# Design review: a minibinder against dihydrodipicolinate reductase

The target was dihydrodipicolinate reductase from Paracoccaceae.

Target sequence: MRKLTTALALTAATLTVTALPATAEILSRDRIAKEIIGKPLTTSRKGMTVHLQYNTNGTVRMKAFIISGSGTWKYNDDGICMNMTSGPKKGETCVTFEHLGGNEYRNSEGMVLAVQE

Starting binder: MSPGEREAFVKFFAKAIHRKSGKDEEEAKRDLREALDKGKKAVAAYLKRFFTKEDMDDLHEELLEN

All structures and binding effects described here, however plausible, were predicted rather than measured.

## Mutant 1: H60S

H60, on the binder's fourth helix, rested against target I67. With H60S in place, the target was predicted to be engaged better than by the starting design, and this mutant became the current lead.

Serine kept the contact with target I67 and added P88. Nearby, binder D57 gained a salt bridge to target K90, while on the first helix M1 and E5 reached target M48 and A8 left target G47. The smaller side chain may have let the fourth helix settle closer to the target's P88 loop.

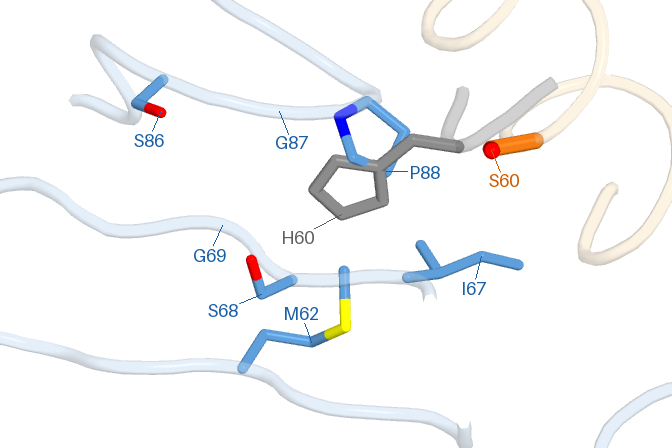
H60S near target I67, G87 and P88, with the old side chain in gray, the new one in orange and target residues in blue. The close-ups each come from a single predicted structure, whose polar contacts are dashed; the text goes by what most predictions agree on, which may be fewer bonds.

## Mutant 2: K40E/L63Y/E65D

Binder K40, on the third helix, touched target F65 and I66 and hydrogen-bonded to the F65 backbone, close to the positive charge of target K63. On the fourth helix, L63 only grazed target K46 and I67, and E65 grazed target R45 and K46. The combination was worth a look, because it greatly improved predicted binding. It became the current lead.

E40 formed a salt bridge with target K63, Y63 lay against target K46 and M48, and D65 paired with target K89. Turning repulsion into attraction at position 40 plausibly helped, as might tyrosine's broader surface, but this mutant could not separate their effects.

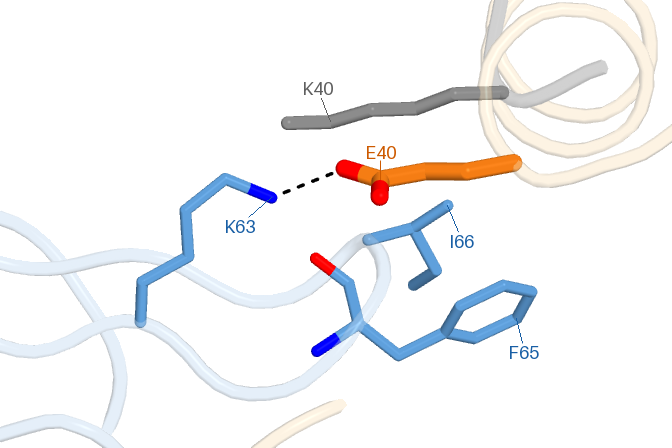
K40E beside target K63, F65 and I66.

## Mutant 3: F9L/L47K/D57N

Binder F9, on the first helix, contacted target F65 and I66, and L47, on the third, also met I66. Binder D57 lay against target G87 and K90, with a hydrogen bond to the G87 backbone and a salt bridge to K90. These edits amounted to a severe downgrade to predicted binding and were dropped.

No reliable binding arrangement emerged. A smaller hydrophobic side chain, a charge placed against nonpolar surface and the removal of a paired acid could each have contributed.

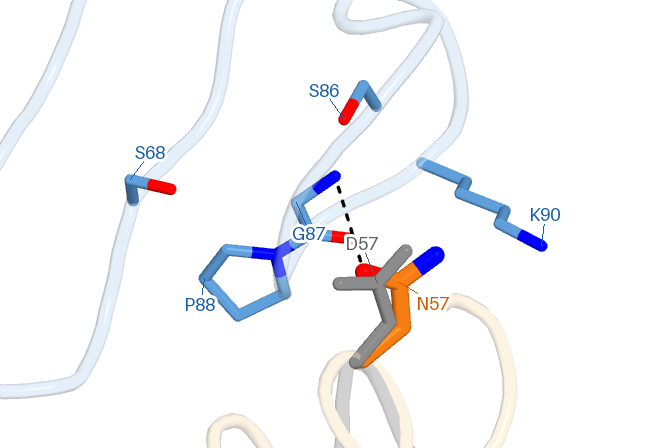
D57N with target S86, G87, P88 and K90.

## Mutant 4: V43T/M56K/N66A

Binder V43, on the third helix, sat against target F65 and I66. M56, on the fourth, brushed target I66, and the terminal N66 hydrogen-bonded through its backbone to target K46. With these edits in place, modelled engagement was far worse than for the current lead, which was retained.

T43 kept only target F65, K56 lay against target I66, and A66 preserved the backbone bond. Binder E40 lost its salt bridge, and F9 traded target I66 for M48. Added polarity beside a hydrophobic patch may have unsettled the packing, though no edit was isolated.

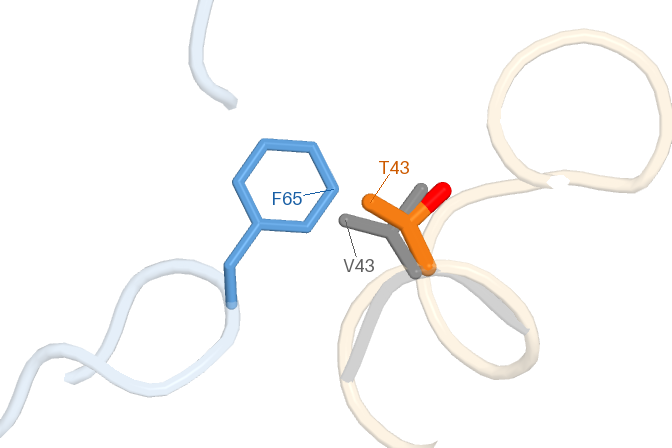
V43T beside target F65, with the old binder laid onto the new pose.

## Mutant 5: K53N

K53, on the binder's fourth helix, hydrogen-bonded to target S86. K53N deserved a look, because it improved computed binding, and it was carried into the current lead.

Asparagine made no lasting contact with the target, so the contacts did not explain the gain. Removing a positive charge near a target loop bearing K89 and K90 may have eased repulsion.

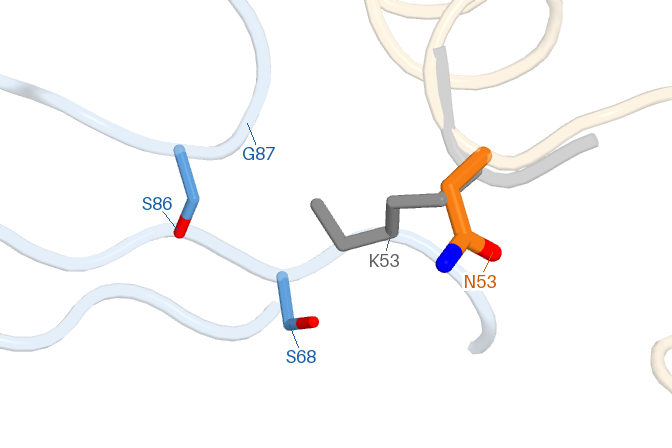
K53N near target S68, S86 and G87.

## Mutant 6: E61W

Binder E61, on the fourth helix, lay against target P88 and K89 and hydrogen-bonded to the K89 backbone. E61W was a large downgrade to predicted binding and was not kept.

Tryptophan instead met target M62, G69, M82 and M84 and bonded to the S70 backbone. Binder D57 also switched its hydrogen bond from target G87 to S70. The bulky ring probably drew the helix away from its loop contacts, at a cost the new hydrophobic packing did not repay.

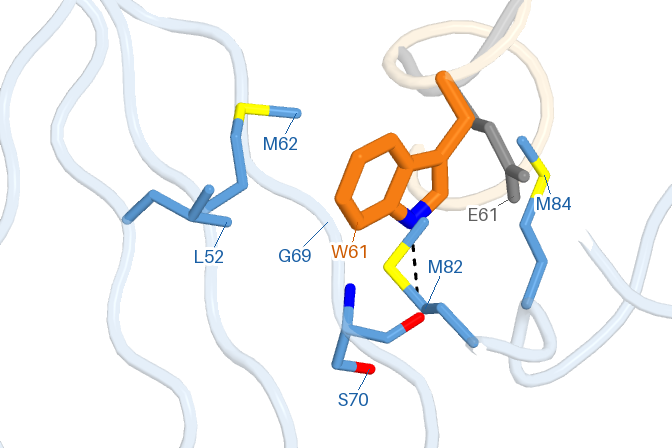
E61W among target M62, G69, S70, M82 and M84, with the old binder laid onto the new pose.

## Mutant 7: V43I

Binder V43 contacted target F65 and I66. With V43I in place, the target was predicted to be engaged less well than by the current lead, so valine stayed.

Isoleucine touched the same residues, leaving no clear explanation in the contacts. Together with the mutant containing T43, this suggested a site suited to a nonpolar side chain of about valine's size.

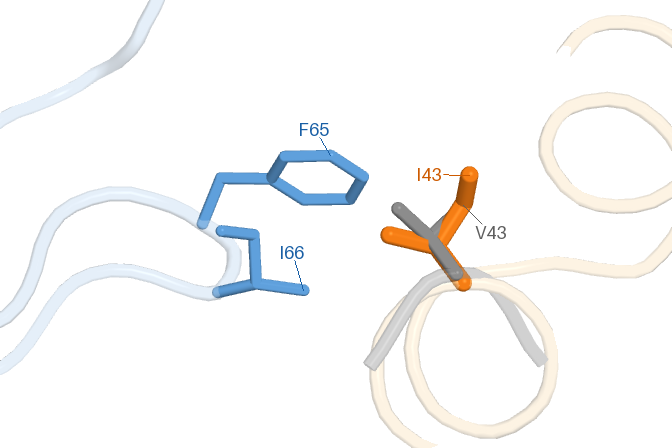
V43I against target F65 and I66.

## Mutant 8: M1Q

M1, in the binder's N-terminal loop, touched target G47 and F65. M1Q was informative, because it left predicted binding about where it was. The current lead was unchanged.

Glutamine kept target G47, gave up F65 and hydrogen-bonded to the K46 backbone. At this probably flexible end, a polar contact seemed able to substitute for a hydrophobic one.

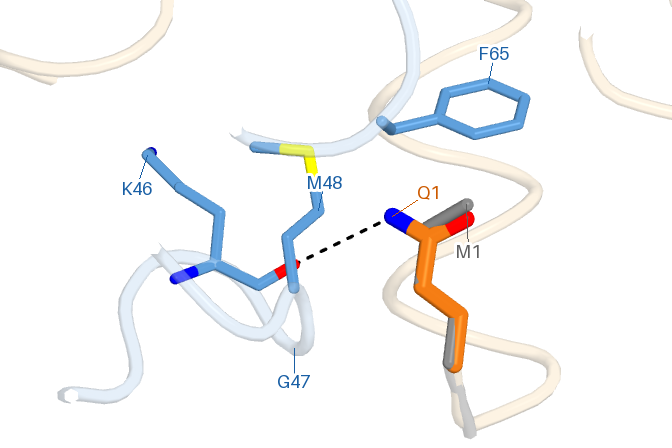
M1Q near target K46, G47, M48 and F65.

## Mutant 9: D65E

Binder D65, at the end of the fourth helix, formed a salt bridge with target K89. Restoring the original glutamate was a roughly neutral edit for modelled binding, and the current lead kept D65.

E65 lost the bridge and only skimmed target R45. That ion pair therefore appeared to add little, perhaps because water competes well for charges at a helix end.

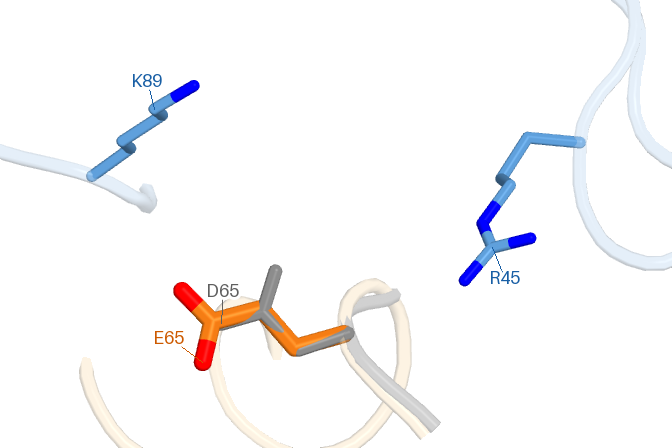
D65E with target R45 and K89.

## Mutant 10: G4A/Y63L/D65E

Binder G4, on the first helix, had no persistent target contact. Y63 lay against target K46 and M48, and D65 paired with target K89. With these edits in place, predicted engagement fell below that of the current lead, and none was adopted.

A4 also lacked a stable contact, L63 touched target R45, K46 and M48, and E65 lost the salt bridge. Binder E5 moved its hydrogen bond from the backbone of target G47 to that of T49. Since D65E alone had been neutral, losing the tyrosine ring was a likely cause, although an indirect effect of G4A remained possible.

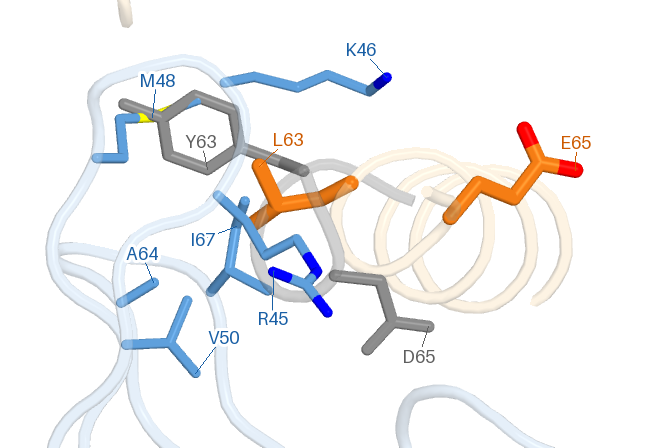
Y63L/D65E near target R45, K46 and M48, with the old binder laid onto the new pose.

## Mutant 11: E61G/Y63R/L64F

On the binder's fourth helix, E61 held target P88 and K89, and Y63 met target K46 and M48. L64 contacted target I67 and P88, and its backbone hydrogen-bonded to target R45. This set merited attention, because it badly impaired predicted binding. It was discarded.

The binder could not be placed on the target with confidence. Glycine may have weakened the helix, arginine may have repelled target R45 and K46, and phenylalanine may have crowded leucine's site.

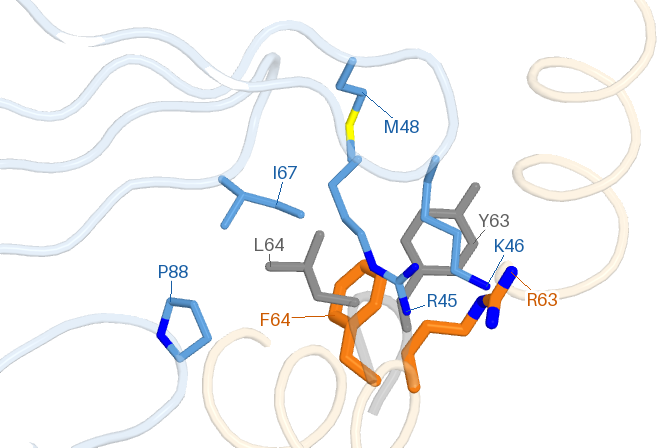
Y63R/L64F near target R45, K46, M48, I67 and P88, with the mutant laid onto the earlier design's pose.

## Mutant 12: D57R

Binder D57 linked the fourth helix to the target's G87 backbone and K90 side chain. D57R counted as a major downgrade to computed binding, and the current lead stood.

There was no dependable pose to inspect. Arginine presumably replaced attraction to target K90 with repulsion, while adding bulk where a short side chain had fitted.

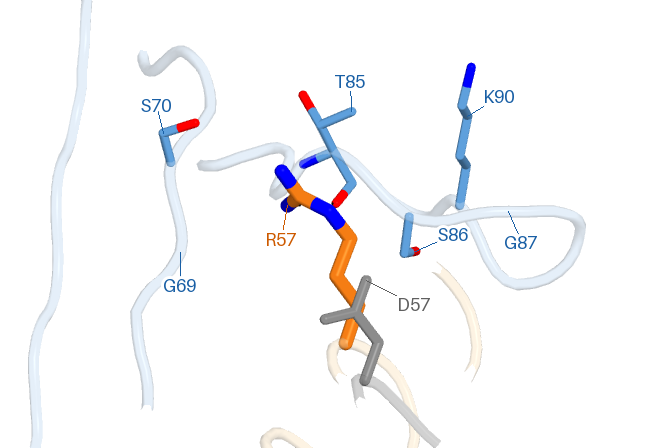
D57R with target S86, G87 and K90.

## Mutant 13: D57Q

The same aspartate, partner to target G87 and K90, became a neutral glutamine. With D57Q in place, the target was expected to be engaged far less well than by the current lead, and the edit was set aside.

The binder shifted, with Q57 touching target I67 and bonding to the S68 backbone. Binder M1 and L36 lost target F65, and F9 lost target I66. Repulsion could not account for this result, so the position seemed to need aspartate's negative charge, its short reach, or both.

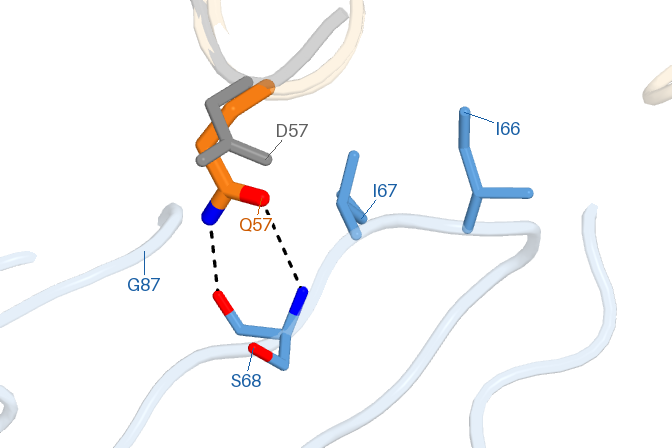
D57Q near target I66, I67, S68 and G87, with the old binder laid onto the new pose.

## Mutant 14: D57S/E61Q/D65I

These binder acids faced one target loop: D57 at G87 and K90, E61 at P88 and K89, and D65 at K89. Their replacement was worth examining, because it sharply reduced predicted binding. The current lead remained.

S57 had no stable partner, Q61 moved to target M84, and the I65 backbone bonded to target R45. Binder S60 and L64 both lost target P88. Neutralizing this face probably released the basic loop, consistent with the other D57 mutants, though each edit's share was unknown.

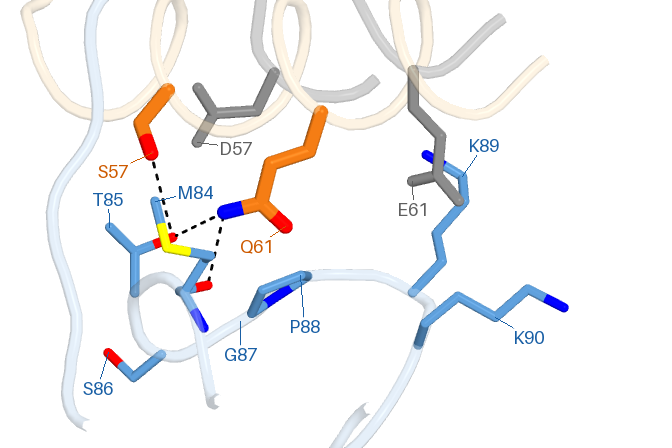
D57S/E61Q alongside target M84 through K90.

## Mutant 15: E40N

Binder E40 paired with target K63 and leaned on target F65. E40N was a steep downgrade to modelled binding and was not carried forward.

Asparagine retained the contact with target F65 but lost the salt bridge. This single edit pointed to the charge pair as important, and suggested that K40E had contributed to the gain in mutant 2.

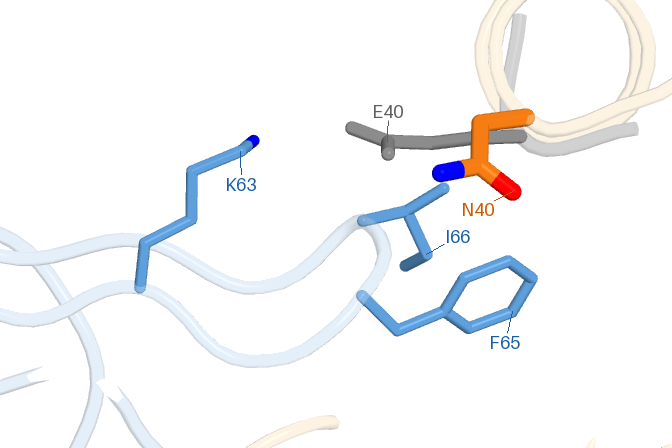
E40N beside target K63, F65 and I66.

## Mutant 16: F9Q

The ring of binder F9 rested on target F65 and I66. With F9Q in place, predicted engagement was far poorer than for the current lead, so phenylalanine stayed.

Glutamine touched target F65, I66 and I67 and hydrogen-bonded to the backbones of A64, I66 and I67. Binder M1 lost its contact with target G47, and E5 lost its hydrogen bond there. The new bonds probably could not offset the lost aromatic packing and the cost of stripping water from an amide.

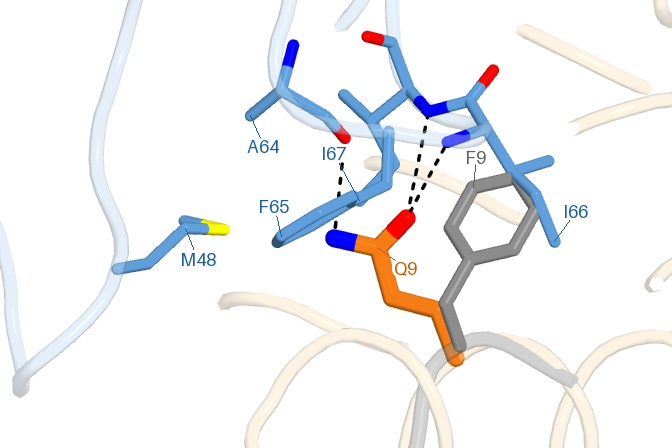
F9Q near target A64, F65, I66 and I67, with the old binder laid onto the new pose.

## The final design and what this target wants

The best design was mutant 5, carrying K40E/K53N/H60S/L63Y/E65D. It was predicted to bind far better than the starting design, and its interface was modelled with confidence.

Final binder: MSPGEREAFVKFFAKAIHRKSGKDEEEAKRDLREALDKGEKAVAAYLKRFFTNEDMDDLSEEYLDN

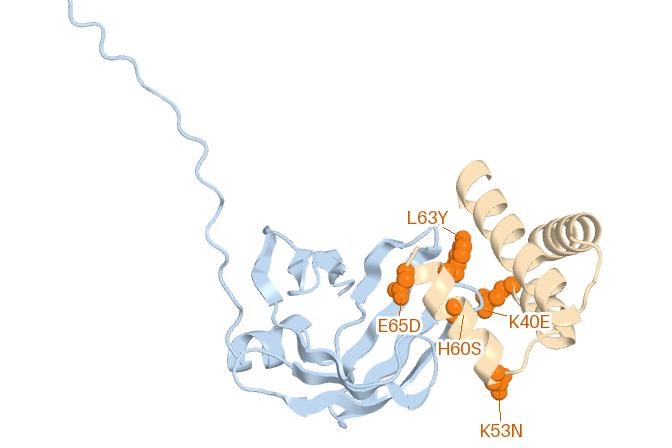
The final complex, with the target in pale blue, the binder in pale orange and side chains that differ from the start as orange spheres.

The predictions favored hydrophobic cover for target F65 and I66, supplied by binder F9, L36, V43 and L47, with an aromatic ring at position 9 and a compact valine at 43. Around that patch they favored acids facing target lysines, above all binder E40 opposite K63 and binder D57 opposite K90.

Along the binder's fourth helix, they preferred asparagine to lysine at 53, a small serine at 60 and glutamate at 61 against target P88 and K89. Support for binder Y63 and L64 came only from combined edits. Binder positions 1 and 65 tolerated the single substitutions tried.

The predictions argued against neutralizing binder E40 or D57, adding bulk at 43 or 61, and putting polar groups into the hydrophobic patch, even where the change brought new contacts.